The target is the DUF38 domain-containing protein from Panagrolaimus sp. PS1159, possibly a single domain of it.

Target sequence: MTFDEFKVLSACGTLEYVIFNNSTVTDKSDESISLENLLLCLPNVTYISFDIIVPSVIAIEDVRNVTVSELKLFEASHVSETFNFQTFIEFMKTHPFVQCRLTYEQVLSVEYMQQLENYIDKIIYENSVEFPPPVIHFPGQTSQNALEELHQRYGREQELNFL

Starting minibinder: SYFDRDGTYPEFRFPLALTGAELRLEVYIGPEISVIILFRKEGRRWRELAEVETPRRSDVIEVARRVLDLVERGDDAVLEPFEAFLQ

A model of the two together, with the target as the first chain:
């Protein structure tokens, strides 16, 4: 869909639930709209999902200026290594209560896998369940079991605190 | 529901409030078929009030625009945009 069409749907700011299944938002030049520019149109979004085409993340300052305070779940399937993971870390830092789910289906470069593994190792080392740990899956992942255990512990702590 | 487990369409959901009624507008934009549905909450369930299914996504986007404008103004004529597509 075009960005002009997306702006018609997002104009009143009441969009709560958005799924892009095998689709994206493009400008007049057929270039994909960045994640930051989409989120600026969605101040009240609670759930957003990208199944195949994940918008690019361009700059740390743009991500830091985006606030989606009602967001509960961010989900992306078939993420590619063109996705700027280092900048997305800054988004996760400013939205610690958002459950983030990233799934990479294709084999990644060594450099990109190193970015993911370094971040995952940091989360596992911190061993904190104050906030929902992200779910990150990619081919050749070595820390999947440890991250899954952290996830399960987060779920148990939330049940106990609910009492 | 057009929001199926395969997720074959972009889906947009709008919680709407009008004259004490809790409404929901759902928009599905597919490659061949686009759908817009208006629901009203009745107890624990959502009752469908109106639906447009069309091969032209511009029709669905225009219905959405009109419904959202009416709700923003507090106008309860939210079925009128759908009626333009009834036979």
């Amino acid at each position: 869909m075009t960005f002009d069409e997306f702006k018609v749907l997002s104009a009143c700011g009441t969009l709560e639930y958005v799924i892009f299944n095998n689709s994206t938002v493009t400008d007049k030049s057929d270039e994909s709209i960045s994640l930051e520019n989409l989120l600026l149109c969605l101040p009240n979004v609670t759930y957003i999902s990208f199944d195949i085409i994940v918008p690019s993340v361009i700059a740390i300052e743009d991500v830091r200026n985006v606030t989606v305070s009602e967001l509960k779940l961010f989900e992306a399937s078939h993420v590619s290594e063109t996705f700027n993971f280092q900048t997305f870390i800054e988004f996760m830092k400013t939205h610690p209560f958002v459950q983030c789910r990233l799934t990479y289906e294709q084999v990644l470069s060594v450099e990109y896998m190193q970015q993911l593994e370094n971040y995952i190792d940091k989360i596992i080392y911190e061993n904190s369940v104050e906030f929902p740990p992200p779910v990150i899956h990619f081919p050749g992942q070595t820390s999947q079991n440890a991250l899954e255990e952290l996830h399960q512990r987060y779920g148990r702590e939330q049940e106990l605190n609910f009492l | 529901s057009y929001f199926d487990r395969d997720g074959t369409y972009p889906e947009f959901r709008f919680p709407l409030a009008l004259t004490g009624a809790e409404l929901r507008l759902e928009v599905y934009i597919g490659p061949e078929i686009s759908v817009i549905i208006l629901f009203r909450k009745e107890g624990r369930r959502w009752r469908e009030l109106a639906e447009v299914e069309t091969p032209r996504r511009s029709d669905v986007i225009e219905v959405a625009r009109r419904v959202l404008d009416l709700v923003e103004r507090g106008d309860d004529a939210v079925l009128e945009p759908f009626e333009a597509f009834l036979q």

All structures and binding effects here are computed, not measured.

## Variant 1

Q: Binder Phe3 rests on target Ile19, Thr8 grazes target Asn21, Glu11 meets target Tyr17 and Ile19, and Phe14 touches target Leu9 and Leu15. What do p.Phe3Arg, p.Thr8Glu, p.Glu11Leu and p.Phe14Tyr do?

A: The modelled interaction hardly changes, so the start remains the incumbent. Binder Arg3 loses contact, Leu11 keeps glutamate's partners, and Tyr14 hydrogen-bonds to the target Leu9 backbone. Gains and losses may cancel.

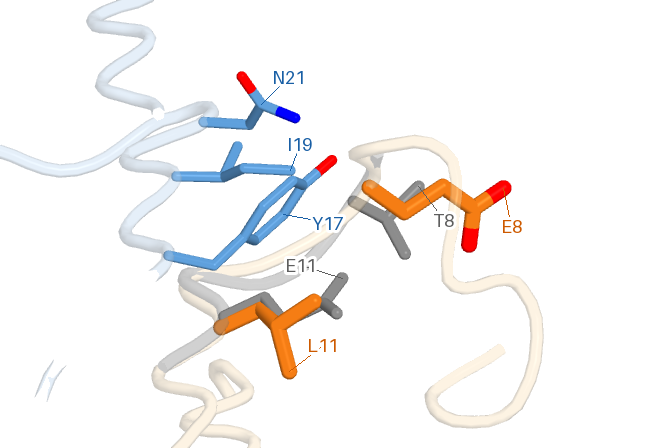
Binder p.Glu11Leu and p.Thr8Glu near target Tyr17, Ile19 and Asn21, with old side chains gray, new ones orange and target residues blue. Dashes in these pictures mark polar contacts in a single prediction; the discussion ignores those that don't recur across predictions.

## Variant 2

Q: Binder Thr8 brushes target Asn21, while Arg13 pairs its backbone with target Glu16 and Tyr17 and lies against the latter. What about p.Thr8Leu and p.Arg13Lys?

A: The modelled interaction gets weaker, and both are dropped. Binder Leu8 finds no lasting partner and Lys13 only skims the target. Arginine's flat guanidinium may suit the tyrosine ring better, helping the strands pair.

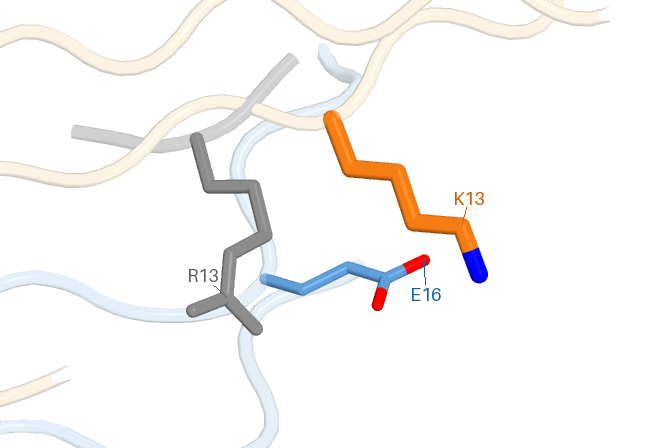
Binder p.Arg13Lys beside target Glu16.

## Variant 3

Q: Binder Gly7 grazes target Asn21, and Phe12 nestles among target Met1, Phe6, Leu9, Leu15, Val18 and Phe20. How do p.Gly7Gln and p.Phe12Tyr fare?

A: They weaken the modelled interaction and are discarded. The binder shifts, Tyr12 withdraws from most of that patch, and Arg13 loses its backbone pairing. A hydroxyl probably fits poorly in such greasy surroundings.

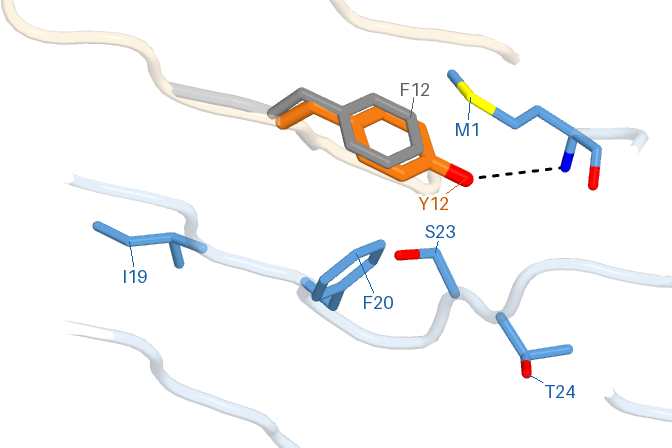
Binder p.Phe12Tyr with target Met1, Ile19, Phe20, Ser23 and Thr24.

## Variant 4

Q: Binder Tyr9 lightly contacts target Ile19 and Asn21; Glu11 lies against target Tyr17 and Ile19, backbone-bonded to the latter. What follows p.Tyr9Phe and p.Glu11Ile?

A: The modelled interaction holds level, and the incumbent stays. Binder Phe9 pairs with target Asn21, and Ile11 keeps target Ile19. These backbone bonds apparently need neither the hydroxyl nor the charge.

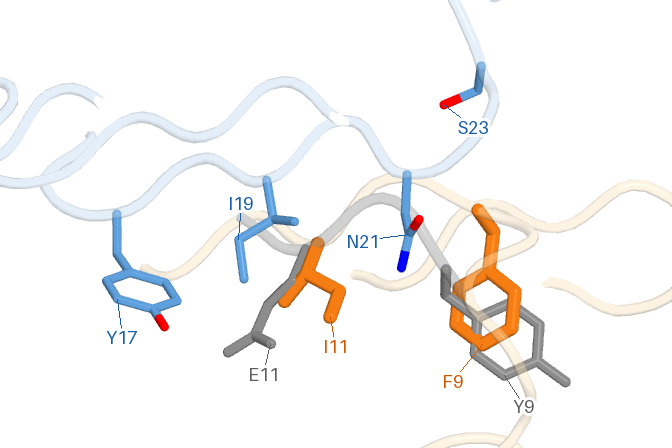
Binder p.Glu11Ile and p.Tyr9Phe with target Tyr17, Ile19, Asn21 and Ser23.

## Variant 5

Q: Binder Pro10, in the first strand, skims target Ile19, Asn21 and Ser23; loop residue Ile33 has no stable contact. What comes of p.Pro10Val and p.Ile33Leu?

A: The modelled interaction gets much stronger, and both edits enter the new incumbent. Binder Val10 settles against target Leu15 and Val18, while Leu33 stays uninvolved. The binder repositions, its early loop hydrogen-bonding to target Asn21 and Asn22. Valine is the likelier cause, though not tested alone: it favors strands and supplies the backbone NH that proline lacks.

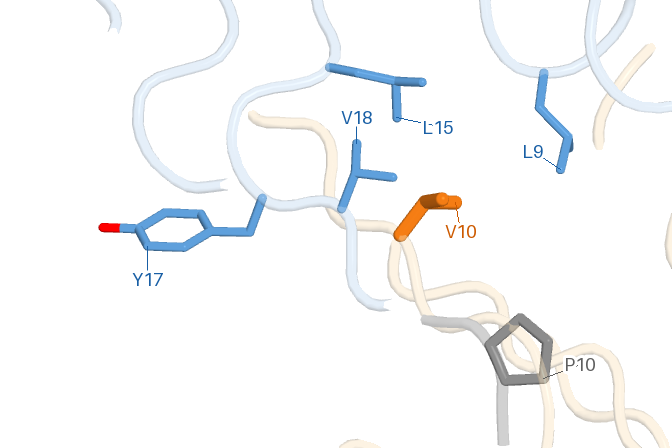
Binder p.Pro10Val with target Leu9, Leu15, Tyr17 and Val18.

## Variant 6

Q: Binder Gly7 now bonds to target Asn21 and Ser23, and Thr8 to target Ser23 while touching target Met1 and Phe20. Binder Tyr9 pairs with target Ile19, and Arg13 meets target Glu16. What happens with p.Gly7Tyr, p.Thr8Leu, p.Tyr9Leu and p.Arg13His?

A: A much weaker modelled interaction results; none is kept. Binder Leu8 loses threonine's hydrogen bond, His13 makes only glancing contact, and Phe3 and Arg5 release target Asn21. The loop's disturbed polar network may explain the drop.

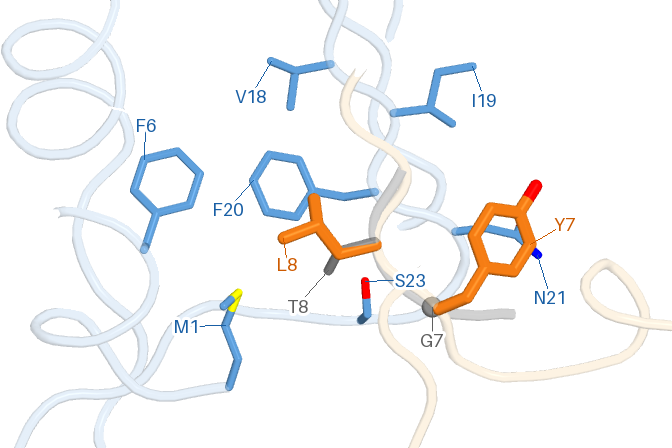
Binder p.Thr8Leu and p.Gly7Tyr with target Met1, Phe6, Val18, Ile19, Phe20, Asn21 and Ser23.

## Variant 7

Q: Binder Arg5 and Gly7 bond to target Asn21, Tyr9 pairs with target Ile19, and helical Arg57 forms a salt bridge with target Glu5. How about p.Arg5Asn, p.Gly7His, p.Tyr9Trp and p.Arg57Met?

A: The modelled interaction weakens, leaving the incumbent in place. The binder moves, and Trp9 pairs with target Asn21 instead. Uncharged Met57 cannot sustain the salt bridge, one plausible cost.

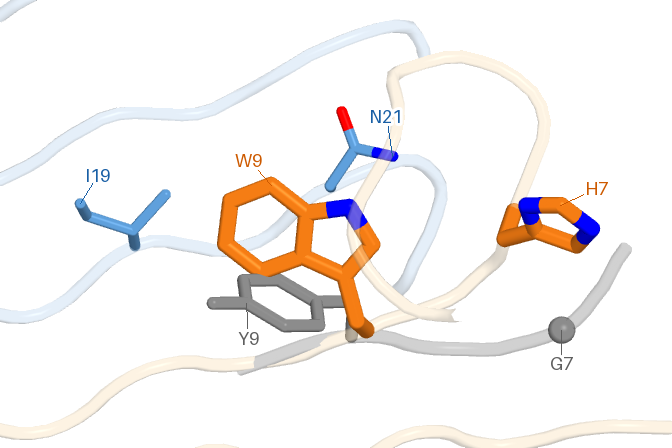
Binder p.Tyr9Trp and p.Gly7His near target Ile19 and Asn21.

## Variant 8

Q: Binder Arg5 bonds to target Asn21 and Thr8 to target Ser23; Val27 touches target Leu9, which Ala64 just reaches. What do p.Arg5Gln, p.Thr8Met, p.Val27Trp and p.Ala64Trp bring?

A: The modelled interaction becomes far weaker, and all are rejected. Binder Trp64 contacts target Leu9, Trp27 meets target Met1, and several loop hydrogen bonds vanish. The bulky rings may push the binder out of position.

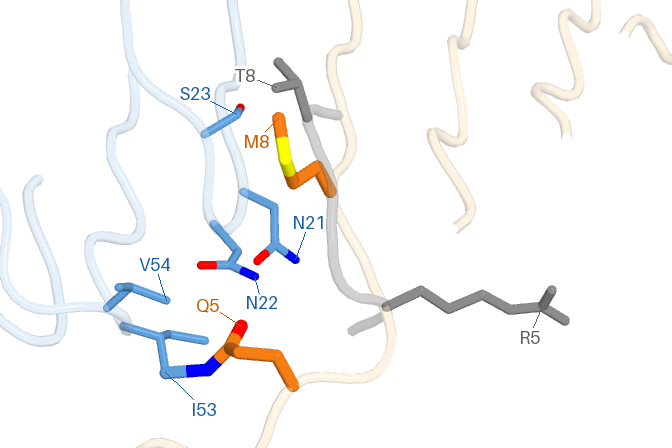
Binder p.Thr8Met and p.Arg5Gln with target Asn21, Asn22, Ser23, Ile53 and Val54.

## Variant 9

Q: Binder Asp6 bonds to target Asn22, Tyr9 covers target Ile19, Ile29 touches target Met1, and Ala64 grazes target Leu9. What results from p.Asp6Asn, p.Tyr9Ala, p.Ile29Tyr and p.Ala64Lys?

A: These sharply weaken the modelled interaction and go no further. Binder Tyr29 and Lys64 gain hydrogen bonds, but Asn6 loses one, Ala9 keeps only backbone pairing, and Phe12 and Val27 leave target Leu9. Lost hydrophobic contact may outweigh the new bonds.

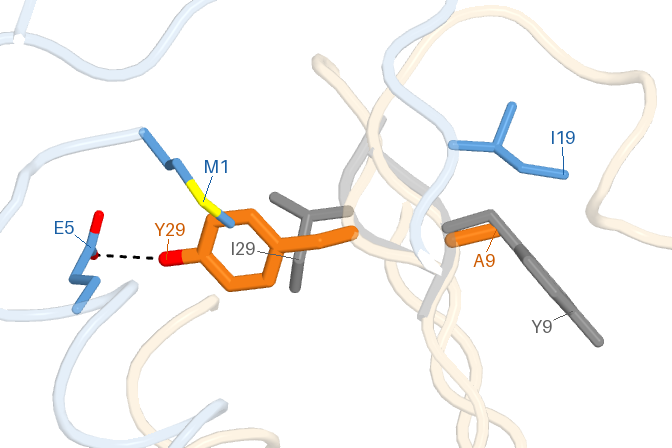
Binder p.Tyr9Ala and p.Ile29Tyr with target Met1, Glu5 and Ile19.

## Variant 10

Q: Binder Glu11 pairs with target Glu16 and Tyr17, and Arg57 bridges to target Glu5. What is the effect of p.Glu11Asp and p.Arg57Phe?

A: The modelled interaction gets much weaker, so neither survives. Binder Asp11 pairs with target Ile19 in a shifted pose, and Phe57 touches target Glu5 without a salt bridge. The missing charge and aspartate's poor strand preference could both contribute.

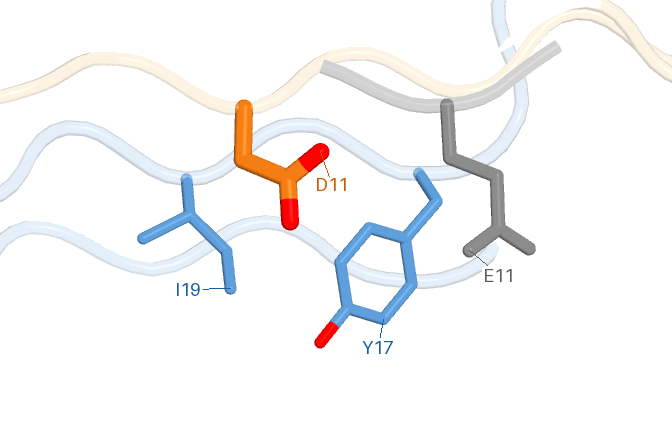
Binder p.Glu11Asp near target Tyr17 and Ile19.

## Variant 11

Q: Binder Asp4 brushes target Asn21, Gly7 bonds to it, Tyr9 pairs with target Ile19, and Phe12 contacts target Leu9, Thr14 and Leu15. Where do p.Asp4Leu, p.Gly7Pro, p.Tyr9Thr and p.Phe12Ile lead?

A: There is little change in the modelled interaction, and the incumbent stands. Loop bonds disappear as the binder shifts, but Thr9 pairs with target Asn21 and Ile12 meets target Leu15 and Val18. These strand-friendly residues may compensate.

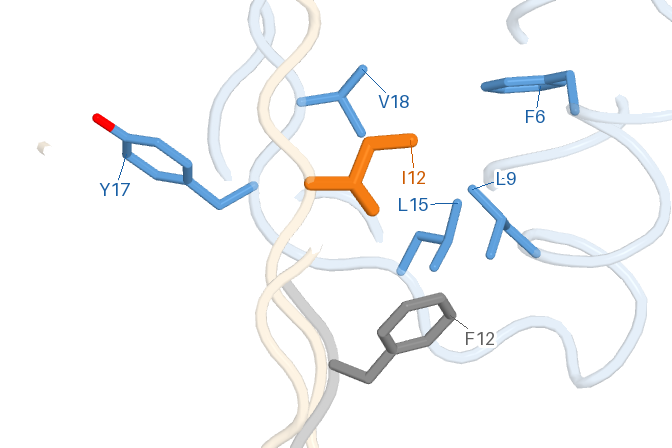
Binder p.Phe12Ile with target Phe6, Leu9, Leu15, Tyr17 and Val18.

## Variant 12

Q: Binder Phe14 and Pro15, late in the first strand, have no lasting target contact in the incumbent. What do p.Phe14Tyr and p.Pro15Arg do?

A: The modelled interaction stays about the same, and the pair is set aside. Binder Tyr14 reaches target Thr14 while Arg15 remains unengaged, apparently too little to matter.

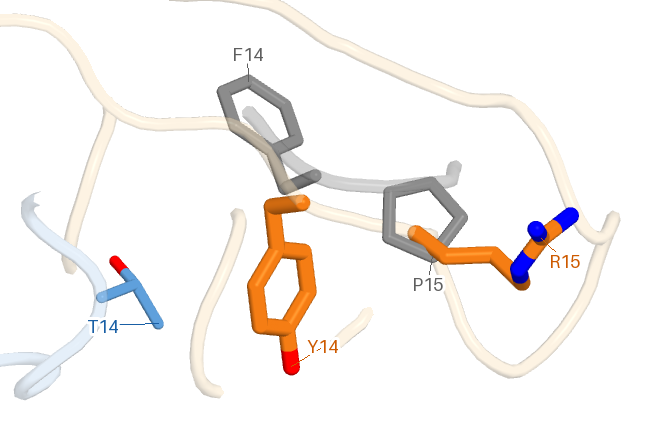
Binder p.Phe14Tyr and p.Pro15Arg beside target Thr14.

## Variant 13

Q: Binder Asp4 grazes target Asn21, Glu11 pairs with target Glu16 and Tyr17, Arg57 bridges to target Glu5, and Ala77 has no steady partner. What about p.Asp4Asn, p.Glu11Leu, p.Arg57Lys and p.Ala77Gly?

A: The incumbent remains, as the modelled interaction is essentially unchanged. Binder Leu11 preserves the pairing, Lys57 keeps the salt bridge, and Arg13 gains one with target Glu16. The main interactions seem conserved.

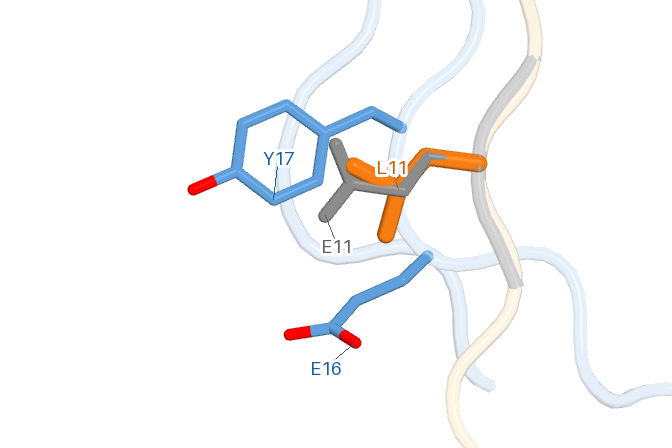
Binder p.Glu11Leu near target Glu16 and Tyr17.

## Variant 14

Q: Binder Tyr9 lies on and pairs with target Ile19, and Arg57 bridges to target Glu5. How do p.Tyr9Leu and p.Arg57Lys fare?

A: The modelled interaction gets weaker, and both are dropped. Each new residue keeps the old contacts, which therefore do not explain the decline. Binder Lys57 was tolerated in variant 13, tentatively implicating Leu9.

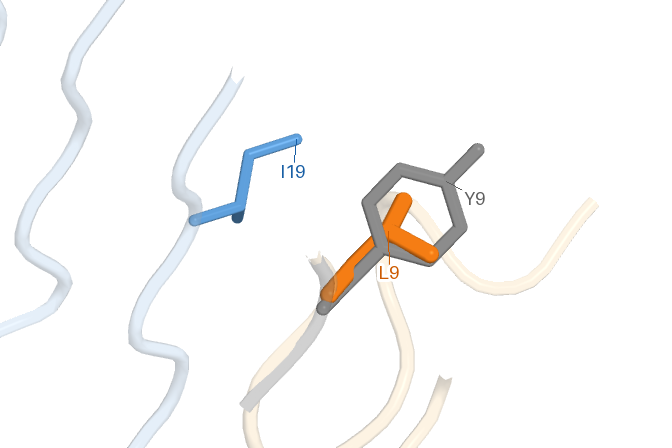
Binder p.Tyr9Leu beside target Ile19.

## Variant 15

Q: Binder Glu11 pairs with target Glu16 and Tyr17, while Phe14, Pro15 and helical Asp69 lack steady contacts. What follows p.Glu11Leu, p.Phe14Tyr, p.Pro15Arg and p.Asp69Glu?

A: The modelled interaction gets stronger, making this the incumbent. The binder shifts: Leu11 pairs with target Ile19, Tyr14 bonds to the target Leu9 backbone, and Arg15 pairs with target Thr14. Binder Glu69 has no stable contact. The strand edits gave no gain when split between variants 12 and 13, so they may cooperate to extend the pairing.

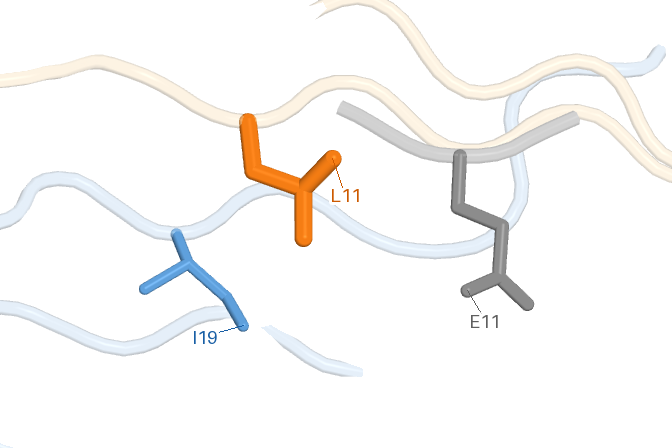
Binder p.Glu11Leu beside target Ile19.

## The final design

Variant 15 is the best overall, with a confidently predicted interface and a much stronger modelled interaction than the start. It carries p.Pro10Val, p.Glu11Leu, p.Phe14Tyr, p.Pro15Arg, p.Ile33Leu and p.Asp69Glu.

Final sequence: SYFDRDGTYVLFRYRLALTGAELRLEVYIGPELSVIILFRKEGRRWRELAEVETPRRSDVIEVARRVLELVERGDDAVLEPFEAFLQ

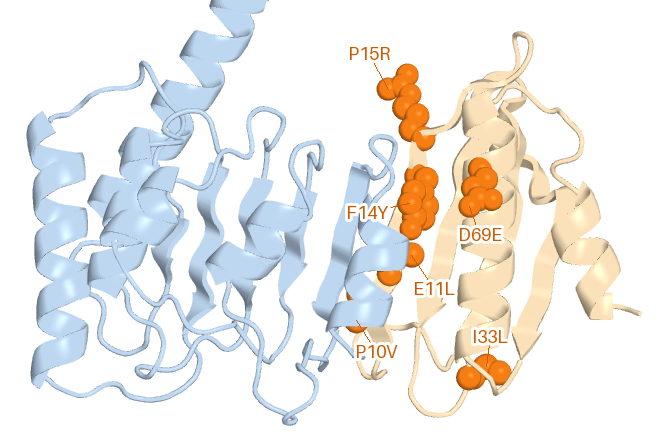
The final complex, with the target pale blue, the binder pale orange and side chains that differ from the start as orange spheres.

## What this target wants

The predictions favor a proline-free binder strand, residues 9 to 15, paired along target Thr14 to Asn21. Binder Val10 and Phe12 supply hydrophobic side chains for the patch around target Met1, Phe6, Leu9, Leu15 and Phe20. Binder Tyr9 lies on target Asn21, Leu11 on target Ile19 and Arg13 on target Tyr17, while Tyr14 offers a hydrogen bond to the target Leu9 backbone.

Around that strand, they favor a small, polar binder residue 8 near target Asn22, a positive residue 57 facing target Glu5, and aliphatic residues at 27, 29, 61 and 68 against target Met1, Val8, Leu9 and Cys12.

Most evidence comes from combined edits, so the cautions are tentative. In the binder, the predictions disfavor large side chains at 7 and 64, greasy ones at 8, leucine at 9, aspartate at 11, tyrosine at 12, replacing Arg13, and removing the charge at 57.